Client: Which surface of the target does this antibody Fv cover?

Consultant: It sits on a strand-and-loop patch and a neighbouring short helix of a DUF3127 domain-containing protein from Bacteroidota. All structures and outcomes here are model predictions, untested by experiment.

Client: The target sequence is: MALEIEGILQQVLPEVNGTSKTGNPWVKQDFVIETTEDQYPKKVNFSLWGDKVADFKQYTTGDKIKVSFNLESREYNGRWYTEARAWKVELVDNNGFVGGAGNQSSDIPSIPASPLLPSDNGTDDLPF

The starting antibody is: VH: QVQLVQSGAEVKKPGSSVKVSCKASGGSITSRIMHWVRQAPGQGLEYLGYIWAYIDTTNYNEKFKGRVTITADKSTSTAYMELSSLRSEDTAVYYCARDGDYDYNDRSAYWGQGTMVTVSS VL: DVVMTQSPLSLPVTLGQPASISCRSSQSLLDDYGNQLLYWFQQRPGQSPRRLIYKASNRSSGVPDRFSGSGSGTDFTLKISRVEAEDVGVYYCMQSLQQPYTFGQGTKLEIK

Consultant: Numbering is sequential along each chain. HC and LC mark the antibody's heavy and light chains; unprefixed residues belong to the target.

Client: Step 1 is HC R32→K / HC N59→R / LC Y33→W. What happens?

Consultant: HC R32 forms salt bridges with D51 and D55, HC N59 grazes G23, and LC Y33 brushes R74 and R85. The set is predicted to be helpful and becomes the baseline. In a shifted pose, HC K32 keeps the D51 bridge, HC R59 rests on G23, and LC W33 meets R85 and N121. The two larger side chains may fill space better, but the credit cannot be divided.

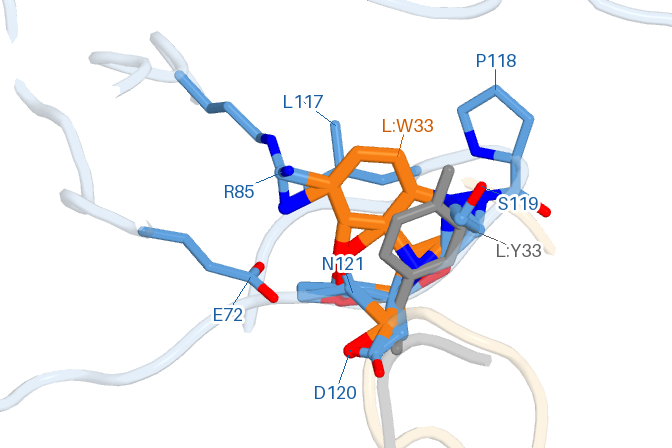
LC Y33→W near E72, R85 and N121, with the old side chain gray, the new one orange and target residues blue. Here and below, any dashes link polar atoms that lie close in one sampled model; the text counts only contacts that most of the models share.

Client: What about HC W52→Y / HC T57→S / LC N35→K?

Consultant: HC W52 covers P25, W26, V27 and G50, HC T57 skims T19, and LC N35 has no lasting contact. This scores above the baseline and replaces it. The pose moves: HC Y52 keeps P25 and V27, HC S57 grazes T19 and P25, and LC K35 just reaches E72. HC Y54 gains a hydrogen bond to K57, perhaps because the smaller neighbouring ring lets the loop settle.

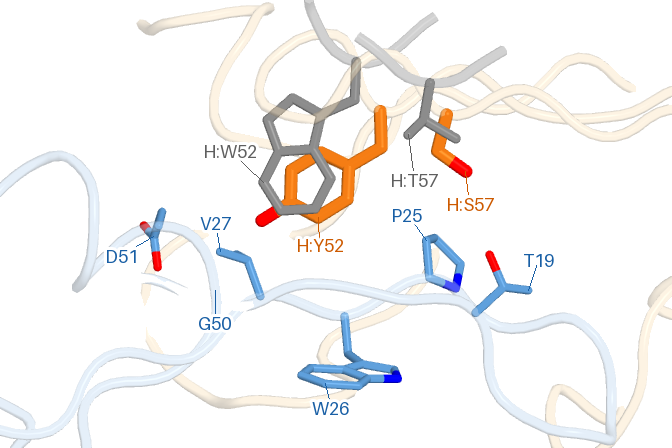
HC W52→Y / HC T57→S near T19, P25, W26 and V27.

Client: And HC Y50→D / HC R59→I?

Consultant: HC Y50 lies against P25, and HC R59 against G23. The pair is predicted to be very harmful, so the baseline stays. No reliable pose emerges, leaving only a guess: a carboxylate may poorly replace an aromatic ring beside proline.

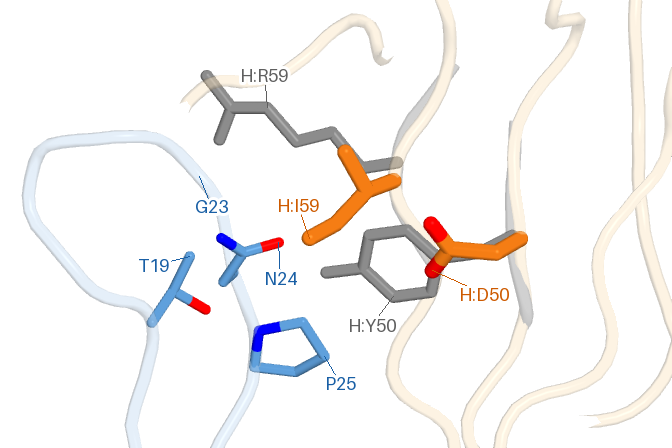
HC Y50→D / HC R59→I, overlaid on the baseline pose near G23, N24 and P25.

Client: How does step 4, HC Y52→I / HC Y54→R, fare?

Consultant: HC Y52 touches P25 and V27, while HC Y54 hydrogen-bonds to E15 and K57. The variant scores far below the baseline. HC I52 retains only P25, and HC R54 pairs with E15 but approaches the positive K57. Lost packing and repulsion probably outweigh the new salt bridge.

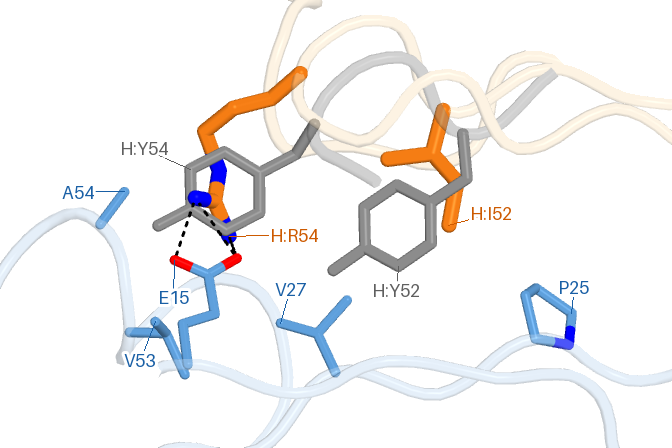
HC Y52→I / HC Y54→R near E15, P25 and V27, with the old binder overlaid on the new pose.

Client: What of HC M34→F / HC S108→L / LC L30→V?

Consultant: None of these touches the target consistently. The step is predicted to be harmless, scoring about level with the baseline, and is not kept. The replacements also lack steady contacts, which may explain the tolerance, although HC S31 and HC I33 lose their packing.

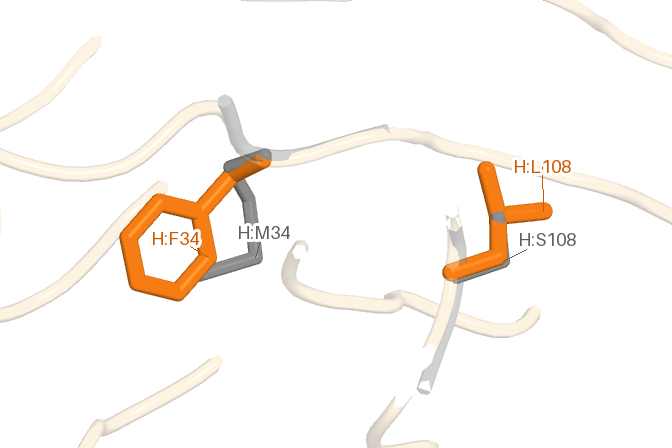
HC M34→F / HC S108→L, with no target residue close enough to show.

Client: Step 6 is HC Y52→W / LC W33→Y. What follows?

Consultant: HC Y52 sits on P25 and V27, and LC W33 now spans E72, S73 and R74. These reversions score below the baseline. HC W52 regains W26 and G50, while LC Y33 leaves that strand for P109. Losing the strand may cost more than the extra heavy-chain packing returns.

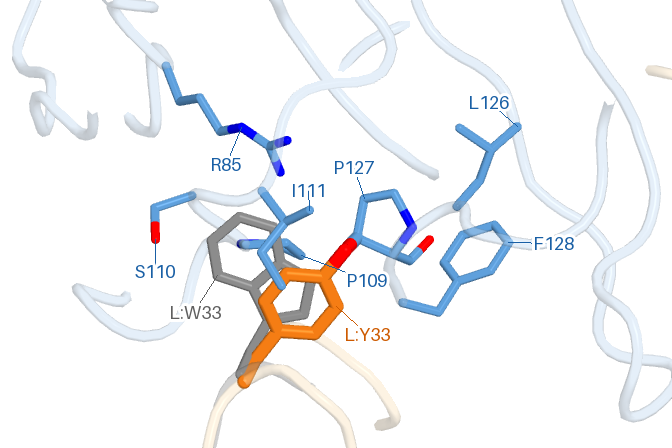
LC W33→Y near R85, P109 and I111, with the old binder overlaid on the new pose.

Client: And HC S31→D / HC R59→M / LC W33→F?

Consultant: HC S31 contacts D51, HC R59 contacts G23, and LC W33 covers E72 through R74. The prediction is that this is very harmful. HC M59 keeps G23, LC F33 moves to R74, R85, A113 and S114, and HC D31 approaches D55. Repulsion between those acids plausibly contributes, as may the smaller ring.

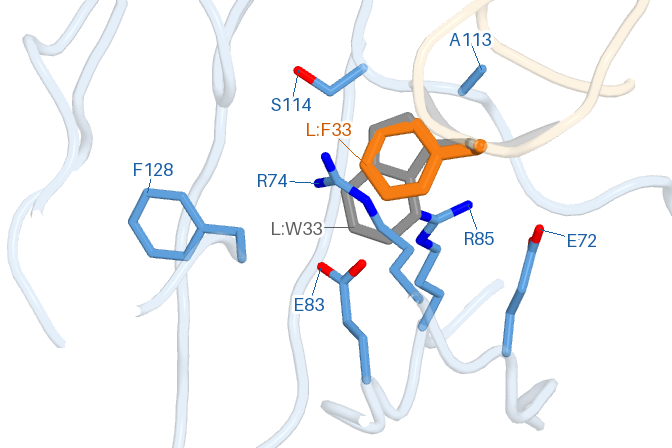
LC W33→F near R74, R85, A113 and S114, with the old binder overlaid on the new pose.

Client: What does step 8, HC A53→L / HC N105→L, do?

Consultant: Neither original residue has a stable target contact. The pair scores above the baseline and is carried forward. Neither leucine makes a steady contact, but the pose shifts and HC Y102 gains a backbone hydrogen bond to K52. Direct contacts don't explain the result; altered loop shape might.

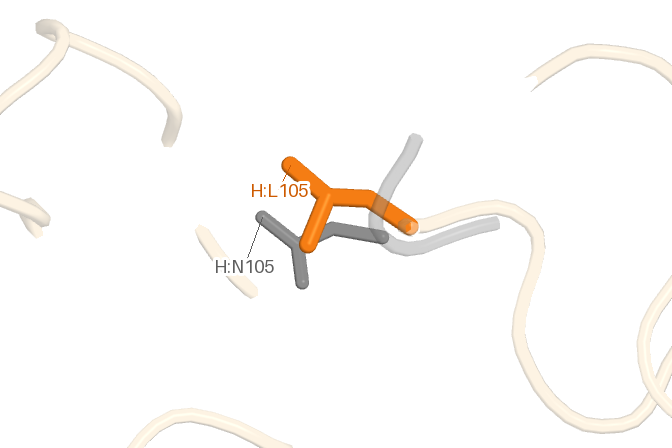
HC N105→L, with no target residue close enough to show.

Client: How about HC R59→N / LC L30→V / LC W33→Y?

Consultant: HC R59 rests on G23, LC L30 has no regular partner, and LC W33 now covers E72, S73, R74, E83 and R85. This scores far below the baseline. HC N59 and LC V30 make no lasting contact, and LC Y33 reaches only R74 and I111. Reduced packing on both chains is a likely cause.

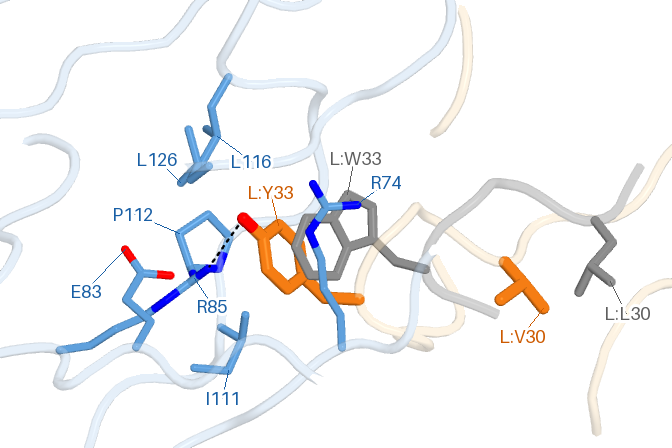
LC L30→V / LC W33→Y near R74, E83, R85 and I111.

Client: And step 10, HC R59→N / LC W33→Y?

Consultant: The old contacts are again G23 and the patch around R74. The pair is predicted to be harmful, though less so than the preceding step. HC N59 loses G23, and LC Y33 hydrogen-bonds to R74 but covers only R74 and R85, so broad packing seems worth more than that bond. The comparison also suggests that LC L30→V adds a cost in this setting.

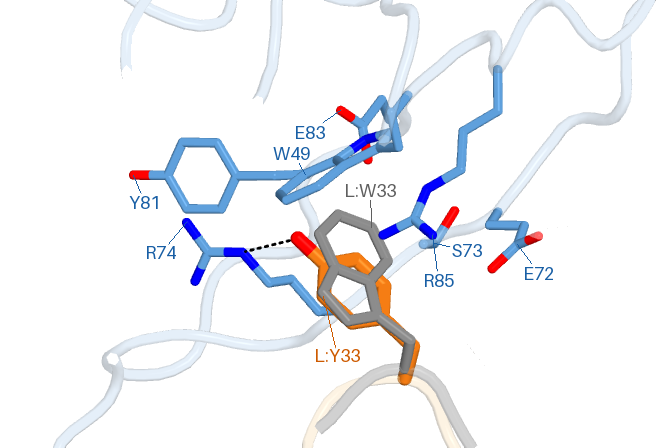
LC W33→Y near E72, R74, E83 and R85.

Client: What comes of HC I55→P / LC W33→P?

Consultant: HC I55 lies against N17 and V27, and LC W33 on its strand patch. These substitutions are predicted to be very harmful. The complex is too uncertain to read contacts from, but prolines restrict the backbone and could distort both loops.

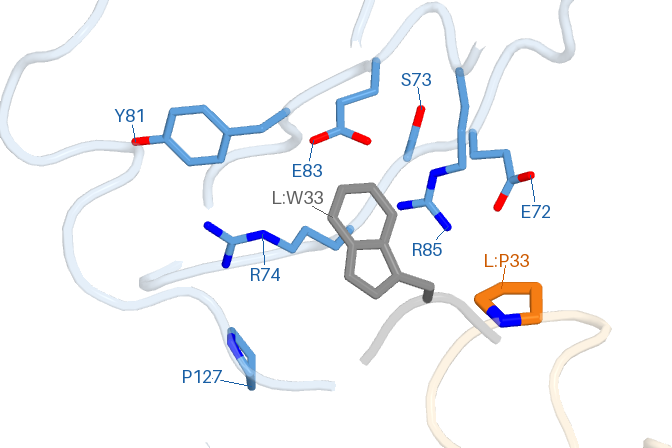
LC W33→P, overlaid on the baseline pose near E72, R74 and R85.

Client: Step 12 is HC S31→Y / LC D31→V / LC W33→M. How does it compare?

Consultant: HC S31 touches D51, LC D31 has no steady partner, and LC W33 covers the same patch. The result falls far below the baseline. HC Y31 meets A54, LC V31 meets F128, and LC M33 holds only E72. A flexible methionine probably cannot replace the broad indole, though any of the three substitutions may contribute.

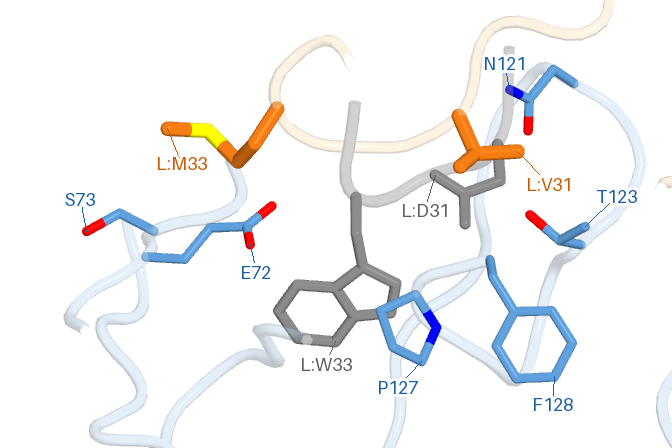
LC D31→V / LC W33→M near E72, S73 and F128, with the old binder overlaid on the new pose.

Client: And HC R59→N / LC W33→Y / LC K35→Y?

Consultant: Besides the G23 and strand contacts, this involves LC K35, which now forms a salt bridge with E72. It scores far below the baseline. HC N59 loses G23, LC Y33 keeps R74 and R85, and LC Y35 touches and hydrogen-bonds to E72. Only LC K35→Y separates this from the milder step 10, suggesting that the positive charge matters.

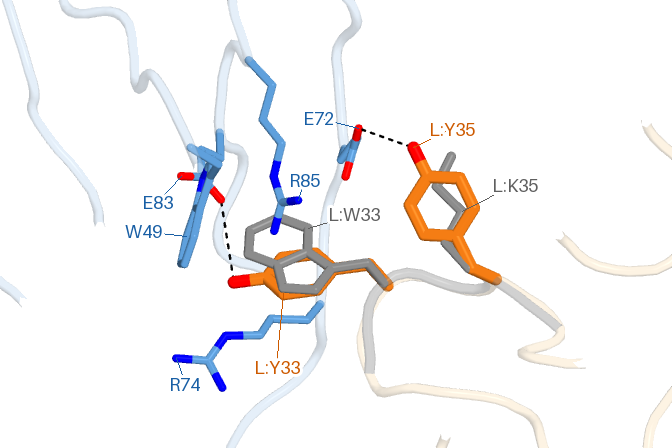
LC W33→Y / LC K35→Y near E72, R74 and R85, with the old binder overlaid on the new pose.

Client: What about HC I33→F / HC Y54→V / LC Q98→H?

Consultant: HC I33 contacts P25 and LC Q98 contacts T22; HC Y54 bonds to E15 and K57 while lying against V53 and A54. The step is predicted to be very harmful. HC F33 and LC H98 keep their partners, but HC V54 touches only V27. Losing tyrosine's reach and hydroxyl seems the likeliest cause.

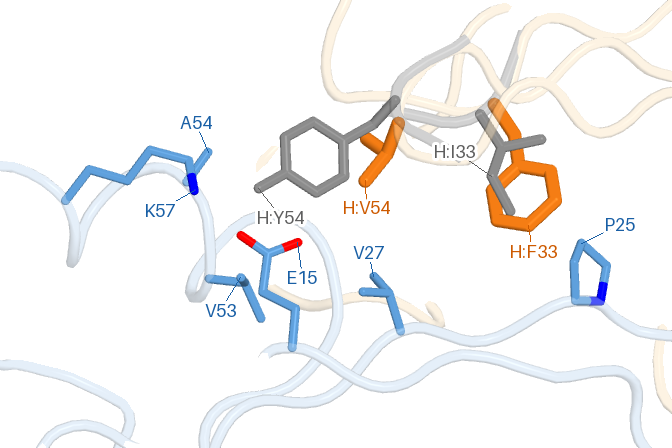
HC I33→F / HC Y54→V near E15, P25, V27 and K57.

Client: How does HC Y54→L / HC Y104→E / LC Q99→N fare?

Consultant: HC Y54 links E15 and K57, HC Y104 touches W49 and hydrogen-bonds to R85, and LC Q99 holds T22 and G23. This scores below the baseline. LC N99 adds hydrogen bonds to G23 and N24, but HC L54 meets only D51, and HC E104, against W49 and G50, brings negative charge near D51. The lost tyrosine bonds and repulsion probably outweigh the gains.

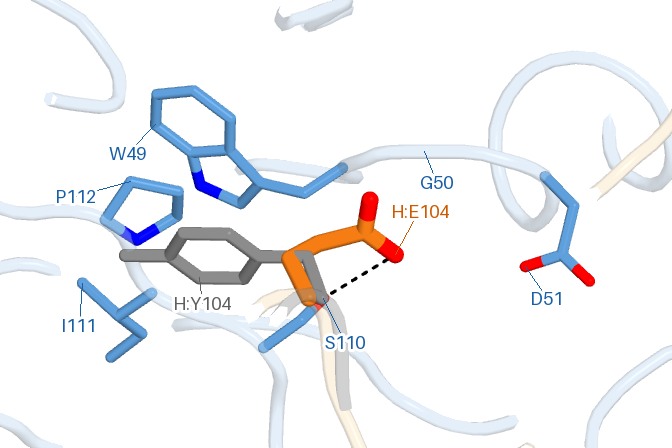
HC Y104→E near W49, G50 and D51, with the old binder overlaid on the new pose.

Client: Which design is best overall?

Consultant: The step 8 design, which scores far above the start and has a confidently predicted interface. It carries HC R32→K / HC W52→Y / HC A53→L / HC T57→S / HC N59→R / HC N105→L / LC Y33→W / LC N35→K.

Its sequence is: VH: QVQLVQSGAEVKKPGSSVKVSCKASGGSITSKIMHWVRQAPGQGLEYLGYIYLYIDSTRYNEKFKGRVTITADKSTSTAYMELSSLRSEDTAVYYCARDGDYDYLDRSAYWGQGTMVTVSS VL: DVVMTQSPLSLPVTLGQPASISCRSSQSLLDDWGKQLLYWFQQRPGQSPRRLIYKASNRSSGVPDRFSGSGSGTDFTLKISRVEAEDVGVYYCMQSLQQPYTFGQGTKLEIK

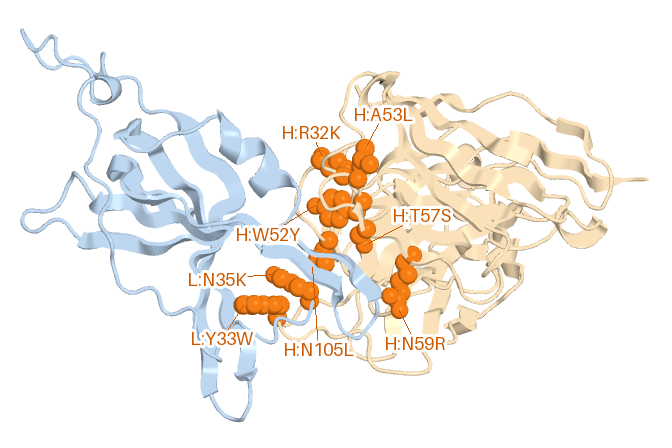
The final complex, with the target pale blue, the binder pale orange and side chains that differ from the start as orange spheres.

Client: So what does this target want from a binder?

Consultant: The predictions favor a broad tryptophan at LC 33 across the E72, R74 and R85 patch, with a positive LC K35 beside E72. They favor tyrosine at HC 54 linking E15 and K57, tyrosines at HC 50 and HC 52 on P25, and a long arginine at HC 59 reaching G23. HC K32 pairs with D51, HC I55 covers V27, HC Y104 meets W49, and LC 96 to 99 hold T22 through N24, largely by backbone bonds. The leucines at HC 53 and HC 105 appear to help indirectly, as a pair.

Most preferences come from grouped substitutions, so individual credit is uncertain. The predictions argue against acids near D51 and D55, prolines at HC 55 and LC 33, smaller side chains at LC 33, and trading the interface tyrosines for aliphatic or charged residues.